Client: The target is a GIY-YIG domain-containing protein from Planctomycetota: MKAELQKIIADFVKVAKLAEIKIELEDISIEFLNCPHTPPVDIPKGKIAVYAFFYNQNCLKVGQFGKKSKARYTSQHYNPNSSKSNLAKNILKHQNILSLSGLNNHNISEWIKTNTDRVNILIDTDFGKLVISLMEAFLHCRFDPVFDGSSVNNRC

The starting nanobody, numbered sequentially like the target, is: QVQLQESGGGLVQPGGSLRLSCAASGDNFGRYQVGWYRQAPGHQRELVAVKLNRGFSTYTESVKGRFTISRDNARKMVYLQMNSLKPEDTAVYYCNAFLIIDDDEDDYMPDYWGQGTQVTVSS

A model of the two together, with the target as the first chain:
């Protein structure tokens, strides 16, 4: 997992350079939150991020900080009742597809913390939203998340 | 709105093959994930196969290696190739379409179902 992710990030740097973006591997920080994990309390000052959730080596979700609010990074994906949270809701609705059962509104937050790995990929805010959006799109292609939204579903 | 109509069911001997087809109509079929479910008399409807994205398809254990789900978005078709059929595969098979909830979309996303096609495996 870790070595494979480092190769994927190196490949992103190659793609970014073809787009004439000045970014290097040392500009990209990777934080691993292996299960059981505590959700981040905040994003580091001056950073923007792409984050991803994994279960049984399948990527479940890719998201970016700053697309909506900080709450998506810290809390909303763990809470099935939060507005616009889709990870918890998708797991609850589609748990049979993951070969899971018994998940409900009362246990899903703890299940995500104890059963999923999370990766946060951070760059300085100064790189701007176009660079982080390119990274998110690249990682959608490489991770192929199970619970991508409707815009990604058209790849089939 | 998506409407689904299954076809290709029938009577087949054990060890035989069938290919189920599901014709979709309506807007934005390509946005939907697709699956097949089945229901035998006296049992609850159970998942058979689902295809979510390029790298994720899943099958109930009893059909792995024998059944294959596929789709053709240009023709708005979903298929289930069923090989090495067993009497235990006898059921009504339903085509299913659904959406994965997006961060920016409303939470209400109804599933769509066909009317079903009967598959009977007997000697």
């Amino acid at each position: 997992m870790k070595a494979e992710l480092q190769k994927i990030i190196a490949d992103f740097v190659k793609v970014a350079k073809l787009a004439e973006i000045k970014i290097e591997l040392e500009d990209i920080s990777i934080e691993f939150l292996n299960c059981p994990h505590t959700p981040p309390v905040d994003i580091p000052k001056g950073k923007i991020a792409v984050y991803a959730f994994f279960y049984n080596q399948n990527c479940l979700k890719v998201g970016q900080f700053g697309k909506k609010s900080k709450a998506r990074y810290t809390s909303q994906h763990y809470n099935p009742n939060s507005s616009k949270s889709n990870l918890a809701k998708n797991i609850l609705k589609h748990q049979n597809i993951l070969s899971l059962s018994g998940l409900n509104n009362h246990n899903i937050s703890e299940w995500i913390k104890t059963n999923t790995d999370r990766v946060n990929i951070l760059i300085d805010t100064d790189f701007g939203k176009l660079v982080i959006s390119l990274m998110e799109a690249f990682l959608h292609c490489r991770f192929d998340p199970v619970f991508d939204g409707s815009s990604v579903n058209n790849r089939c | 709105q998506v409407q689904l109509q299954e076809s290709g069911g029938g009577l087949v001997q054990p060890g035989g093959s069938l290919r189920l087809s599901c014709a979709a109509s309506g807007d934005n079929f390509g946005r939907y994930q697709v699956g097949w479910y089945r229901q035998a008399p006296g049992h609850q409807r159970e998942l058979v196969a689902v295809k979510l994205n390029r790298g994720f398809s899943t099958y109930t254990e009893s059909v792995k290696g024998r059944f294959t789900i596929s789709r053709d978005n240009a023709r708005k078709m979903v298929y289930l190739q069923m090989n090495s059929l067993k009497p235990e595969d006898t059921a009504v098979y339903y085509c299913n379409a659904f959406l994965i909830i997006d961060d920016d979309e409303d939470d209400y996303m109804p599933d769509y179902w066909g009317q079903g096609t009967q598959v009977t495996v007997s000697s």

Consultant: All structures and outcomes here are a model's predictions, plausible but not measured.

Client: How would you categorise p.Gly55Thr with p.Thr58Val: affinity-enhancing, affinity-reducing or affinity-neutral?

Consultant: Affinity-enhancing, by prediction, so both swaps carry forward. In CDR2, Thr55 hydrogen-bonds to target Asn58, replacing glycine's backbone bond to target Asp144. Binder residue 58 moves from target Ile97 to Leu98 and Ser99. The whole pose shifts too, so neither swap can take the credit alone.

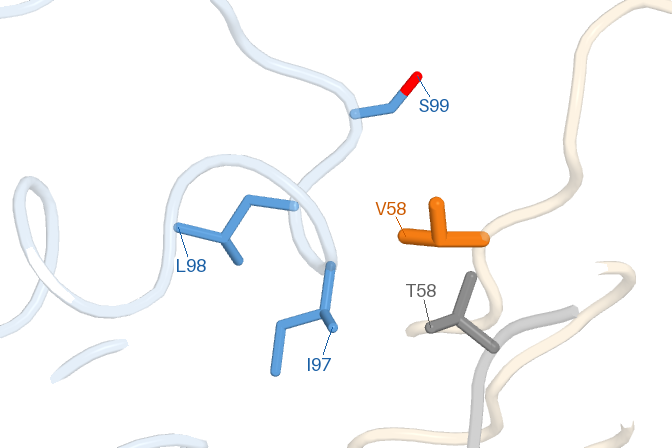
The p.Thr58Val swap, old side chain gray and new orange, with target Ile97, Leu98 and Ser99 in blue. Here and below, any dashes link polar atoms that lie close in one sampled model; the description keeps to bonds found in a majority of the models.

Client: Does p.Ile100Leu with p.Asp102Ser strengthen or weaken the complex?

Consultant: It is predicted to do neither, and neither swap is kept. In CDR3, Leu100 retains isoleucine's contacts with target His94 and Phe147. Ser102 gives up aspartate's salt bridge to target Lys61 and hydrogen bonds to Ser85 and Asn90, settling against target Ser150 and Ser151. The new contacts may offset the losses.

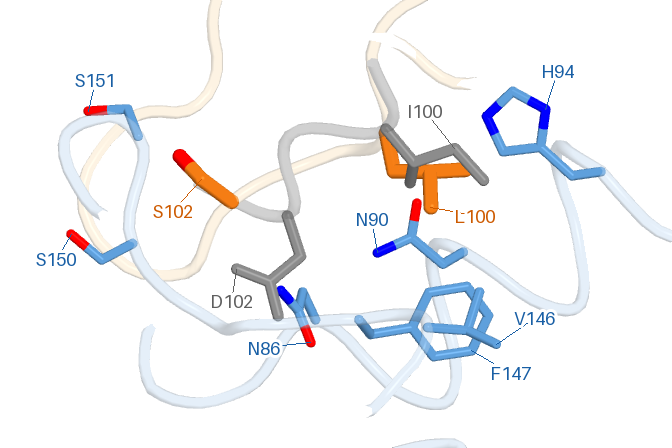
The p.Asp102Ser and p.Ile100Leu swaps, with target His94, Phe147, Ser150 and Ser151.

Client: Does p.Gln33Ala with p.Phe56Ala give stronger binding than the best design so far?

Consultant: No, predicted binding weakens greatly, and no reliable pose emerges. Gln33, in CDR1, normally hydrogen-bonds to the backbone of target Val146, while Phe56, in CDR2, rests against target Tyr55, Asn58, Leu98 and Val146. Alanine is probably too small for either job.

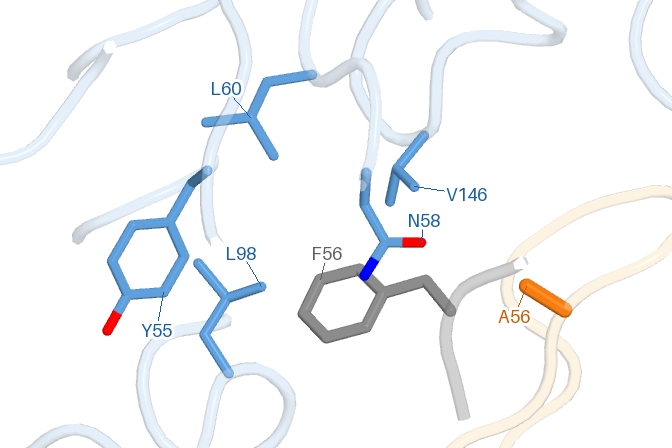
The p.Phe56Ala swap, with target Tyr55, Asn58, Leu60, Leu98 and Val146.

Client: True or false: p.Arg31Phe with p.Phe56Trp would boost affinity.

Consultant: False; modelled affinity goes down. In CDR1, Phe31 only grazes target Val152, losing arginine's hydrogen bonds to target Asn153 and Arg155. Trp56 keeps the old ring's partners and adds target Leu60, but binder Thr55 loses its bond to target Asn58. Extra aromatic surface apparently fails to repay the lost polar contacts.

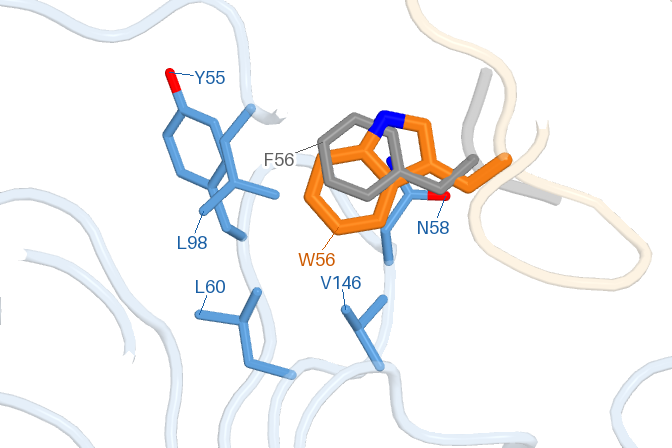
The p.Phe56Trp swap beside target Tyr55, Asn58, Leu60 and Leu98.

Client: Which category fits p.Ile101Val with p.Asp103Pro: enhancing, reducing or neutral?

Consultant: Affinity-enhancing in the model, and both swaps are kept. Asp103 only skims target Ser85 and Gly149, whereas Pro103 nestles against the target helix at Lys89, Asn90 and Lys93. Its ring may suit the lysines' hydrocarbon stems and stiffen CDR3. Val101, like isoleucine, makes only light contact, and its share is unclear.

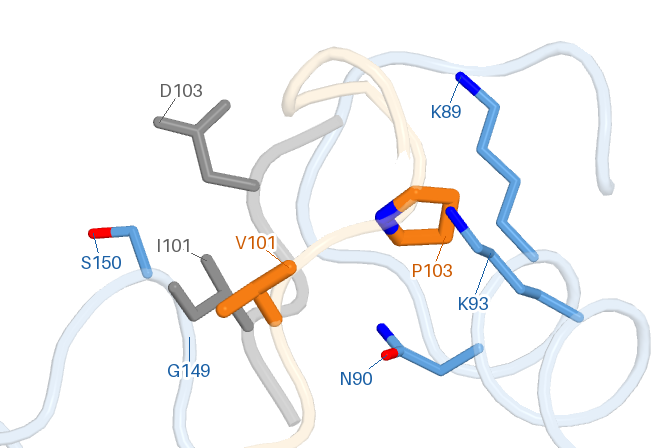
The p.Asp103Pro and p.Ile101Val swaps, old binder overlaid on the new pose, with target Lys89, Asn90 and Lys93.

Client: Is the complex strengthened or weakened by p.Phe56Ser with p.Asp102Leu?

Consultant: Severely weakened, by prediction, with no trustworthy pose. Serine removes the ring lying against target Tyr55, Asn58, Leu60 and Leu98, and leucine puts a greasy group where aspartate meets target Ser85 and Gly149. Either could be responsible.

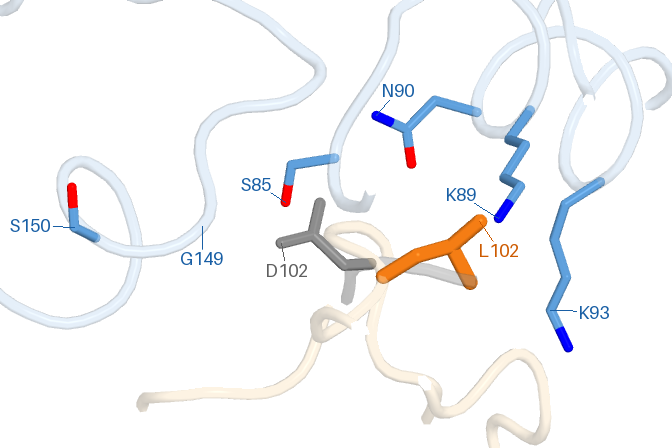
The p.Asp102Leu swap, with target Ser85, Asn90 and Gly149.

Client: Does p.Gln33Glu with p.Val101Tyr bind more strongly than the best design so far?

Consultant: No, computed binding weakens. Glu33 trades the bond to target Val146's backbone for a salt bridge with target Arg155, and Tyr101 goes beyond valine's light contacts to engage target Lys93 and His94. However, binder Arg31 loses its hydrogen bonds to target Arg155, so disturbing CDR1 may outweigh those gains.

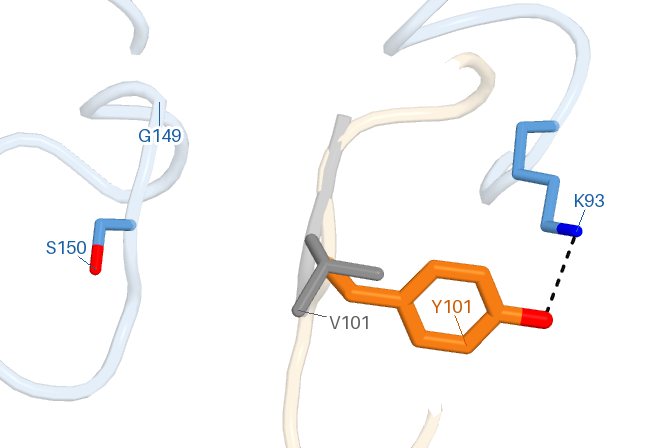
The p.Val101Tyr swap near target Lys93, Gly149 and Ser150.

Client: True or false: p.Asn53Thr with p.Ser57Thr would raise affinity.

Consultant: False; expected affinity stays level, so the best design so far stands. In CDR2, Thr53 loses asparagine's hydrogen bonds to the backbone of target Cys59 and Asp144 but leans on Asp144 and Val146, seemingly an even trade. Binder residue 57 has no lasting target contact either way.

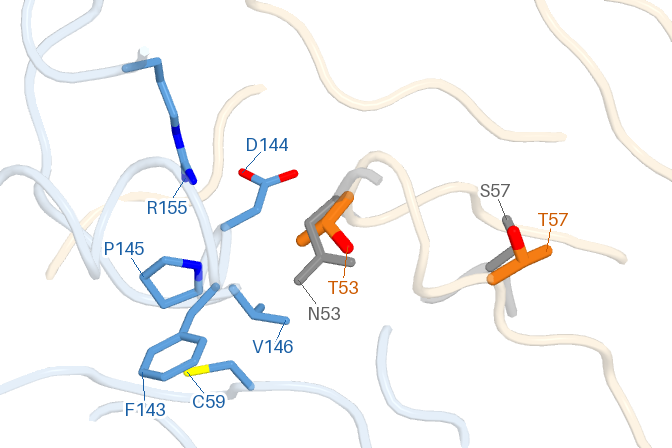
The p.Asn53Thr and p.Ser57Thr swaps, with target Cys59, Asp144 and Val146.

Client: How would you categorise the effect of p.Val58Tyr with p.Ile100Val on affinity?

Consultant: Affinity-reducing, as modelled. Val100 still meets target His94 and Phe147. Tyr58 exchanges target Leu98 for Ile97, while binder Phe56 loses target Tyr55. The bulky tyrosine may unsettle CDR2, though this candidate does not isolate it.

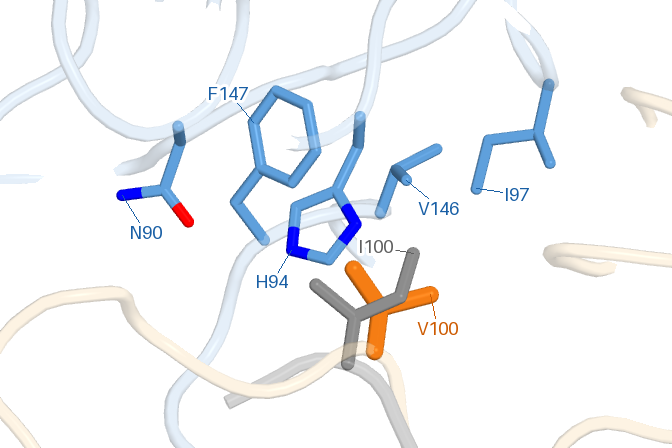
The p.Ile100Val swap beside target His94, Ile97 and Phe147.

Client: Does p.Val58Tyr with p.Asp102Thr strengthen or weaken the complex?

Consultant: It weakens the predicted complex sharply. Tyr58 touches target Ile97 instead of Leu98 and Ser99, and Thr102 keeps target Ser85 while exchanging Gly149 for Asn90. Binder Phe56 again loses target Tyr55, which adds to the suspicion that tyrosine is too large here.

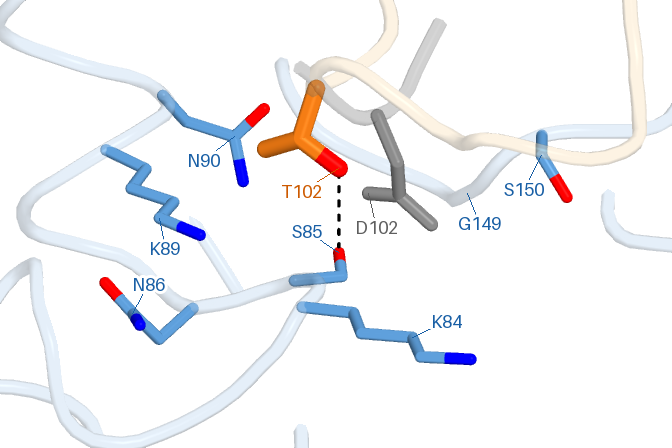
The p.Asp102Thr swap, with target Ser85, Asn90 and Gly149.

Client: Does p.Arg31Leu with p.Leu52Phe tighten binding over the best design so far?

Consultant: No, binding is predicted to weaken. In CDR2, Phe52 adds target Ile97 and Leu98 to leucine's contact with Val146. But Leu31 merely brushes target Val152 and Arg155, without arginine's hydrogen bonds, and binder Asn28, Tyr32 and Gln33 lose contacts too. A loosened CDR1 is a plausible cause.

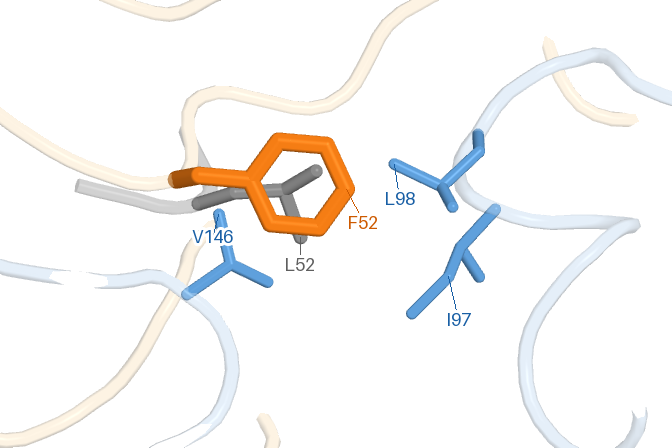
The p.Leu52Phe swap beside target Ile97, Leu98 and Val146.

Client: True or false: p.Gln33Asp with p.Leu52Val would improve affinity.

Consultant: False; computed affinity falls steeply, and the binder has no dependable placement. Both original residues reach target Val146, Gln33 by a hydrogen bond and Leu52 by nonpolar contact. The shorter replacements may fall short of it.

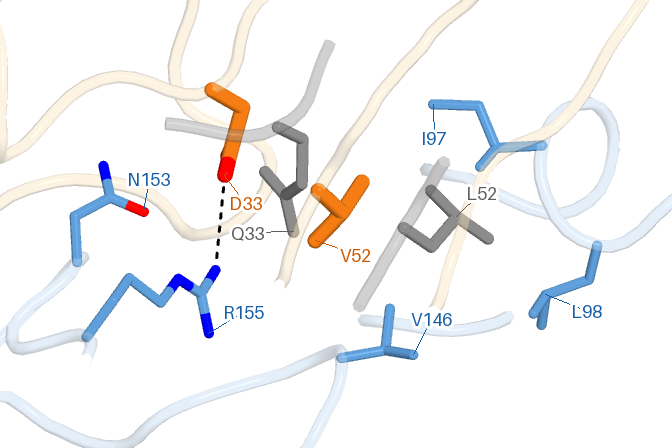
The p.Leu52Val and p.Gln33Asp swaps, with target Ile97, Val146 and Arg155.

Client: Is p.Val58Thr with p.Asp107Pro enhancing, reducing or neutral for affinity?

Consultant: Affinity-enhancing, by prediction, and this becomes the best design so far. The restored Thr58 keeps valine's contacts with target Leu98 and Ser99, and its hydroxyl bonds to the backbone of target Ile97. Pro107 gives up a salt bridge to target Lys93 and has no steady contact. It might help by shaping CDR3, but the contacts cannot show that.

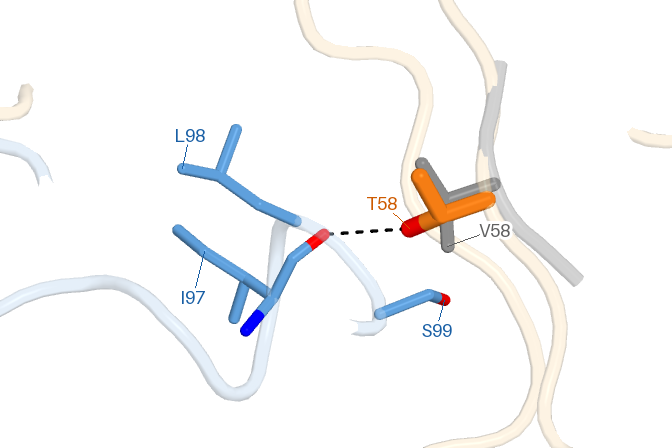
The p.Val58Thr swap beside target Ile97, Leu98 and Ser99.

Client: Would p.Arg31Lys with p.Phe56Ala strengthen or weaken the complex?

Consultant: It is expected to weaken it greatly. Lys31 preserves most of arginine's contacts with target Val152 and Arg155. Ala56 still touches target Asn58 but loses Tyr55, Leu60 and Leu98, so the missing ring is the likelier cause.

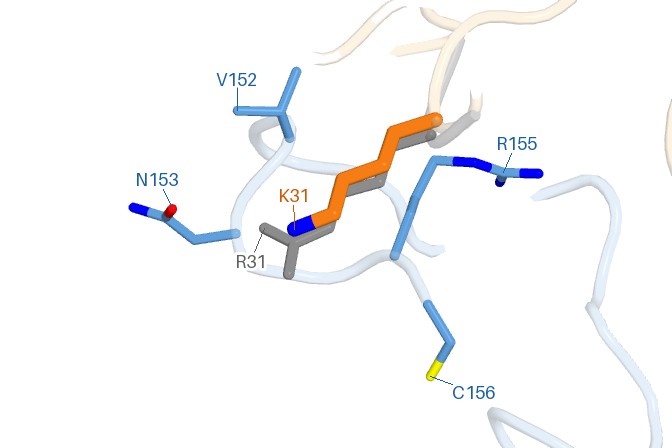
The p.Arg31Lys swap near target Val152, Asn153 and Arg155.

Client: Does p.Asn53Thr with p.Phe56Ala bring stronger binding than the best design so far?

Consultant: No, modelled binding weakens. Thr53 hydrogen-bonds to target Asp144 and touches Val146, but lacks asparagine's bond to target Cys59. Ala56 again reaches only target Asn58, presumably leaving the neighbouring hydrophobic patch uncovered.

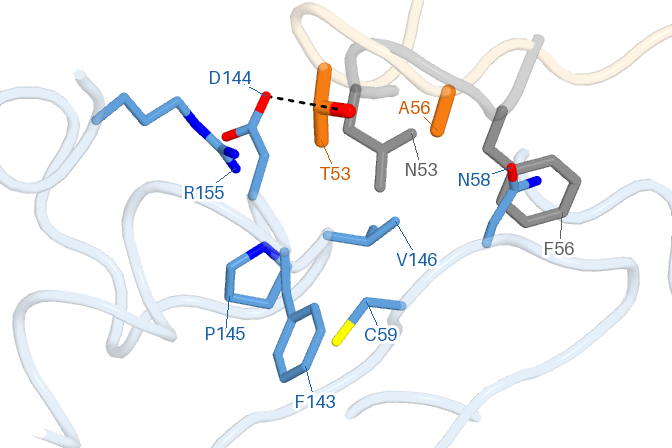
The p.Asn53Thr and p.Phe56Ala swaps, with target Asn58, Cys59, Asp144 and Val146.

Client: True or false: p.Arg31Lys with p.Asn53Thr would increase affinity.

Consultant: False; predicted affinity holds about level, and neither swap is adopted. Lys31 leaves target Val152 and Arg155 and just skims Asn153, while Thr53 trades bonds to the target backbone for contact with Val146. The contacts don't explain why this costs so little. Still, tolerance of this pair points to Ala56 as the problem in the previous two candidates.

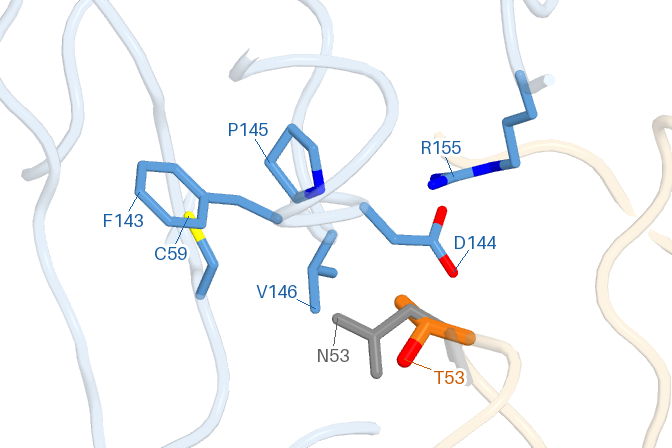
The p.Asn53Thr swap beside target Cys59, Asp144 and Val146.

Client: What affinity category does p.Phe56Ala with p.Thr58Val fall into?

Consultant: Strongly affinity-reducing, in the model. Ala56 loses target Tyr55, Leu60 and Leu98, and Val58 lacks the hydroxyl that bonds to target Ile97. CDR2 thus appears to lose hydrophobic and polar support together.

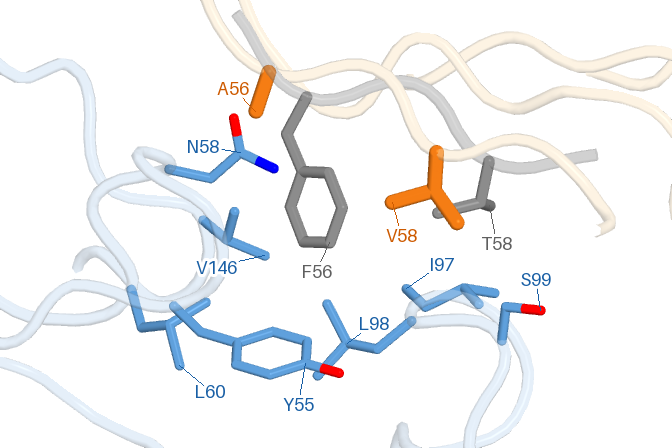
The p.Phe56Ala and p.Thr58Val swaps, with target Tyr55, Leu60, Ile97 and Leu98.

Client: Does p.Arg54Gln with p.Phe56Asp make the complex stronger or weaker?

Consultant: Far weaker, by prediction, with no credible pose. In CDR2, Arg54 forms a salt bridge with target Asp144 and bonds to the backbone of target Cys141 and Arg142. Glutamine removes that charge, while Asp56 brings a charge to a largely hydrophobic patch. Both may hurt.

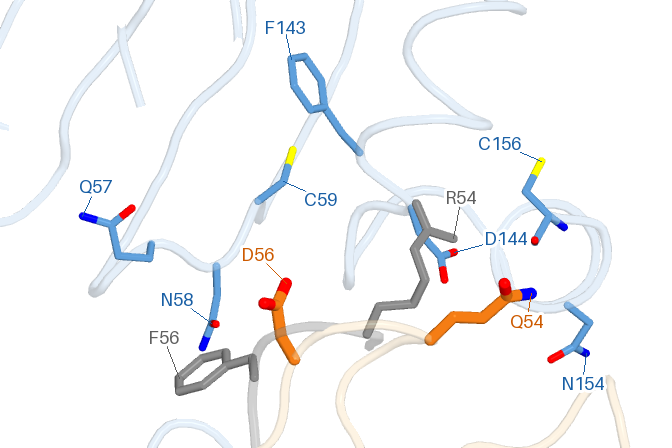
The p.Phe56Asp and p.Arg54Gln swaps, with target Asn58, Phe143 and Asp144.

Client: Which design comes out best overall?

Consultant: The one carrying p.Gly55Thr, p.Ile101Val, p.Asp103Pro and p.Asp107Pro, with binder residue 58 back to threonine. It is predicted to bind far better than the start, with moderate confidence in its interface. Its sequence is: QVQLQESGGGLVQPGGSLRLSCAASGDNFGRYQVGWYRQAPGHQRELVAVKLNRTFSTYTESVKGRFTISRDNARKMVYLQMNSLKPEDTAVYYCNAFLIVDPDEDPYMPDYWGQGTQVTVSS

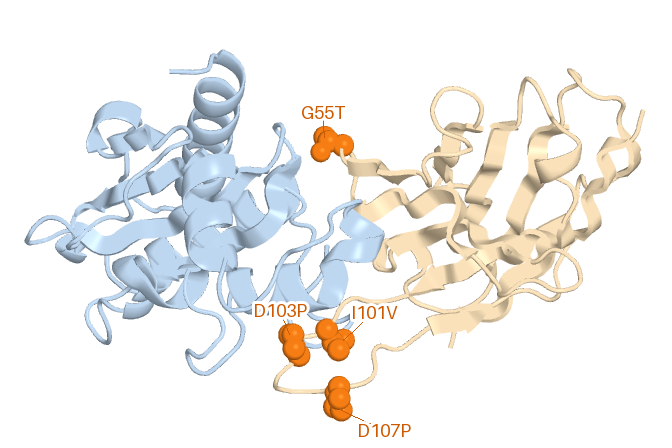
The final complex, target pale blue and binder pale orange, with side chains that differ from the start as orange spheres.

Client: What does this target want from a binder?

Consultant: Because the swaps come in pairs, individual roles are inferences. The predictions most clearly favor binder Phe56 against target Tyr55, Leu60 and Leu98; every candidate replacing it fares worse, even with tryptophan. Nearby they favor small hydrogen-bonding residues, Thr55 and Thr58, a positive Arg54 facing target Asp144, and Leu52 and Gln33 reaching target Val146.

In CDR3, they favor an aliphatic residue at 100 against target His94 and Phe147, proline at 103 against the helix alongside Val101, and possibly proline at 107. Binder position 31 seems to suit arginine or lysine near target Val152 to Arg155, and 53 accepts asparagine or threonine.

They disfavor candidates with small or charged residues at binder position 56, tyrosine at 58, hydrophobic residues at 31, or shortened or acidic ones at 33. Added bulk or a new salt bridge is no assurance of better predicted binding when neighbouring contacts give way.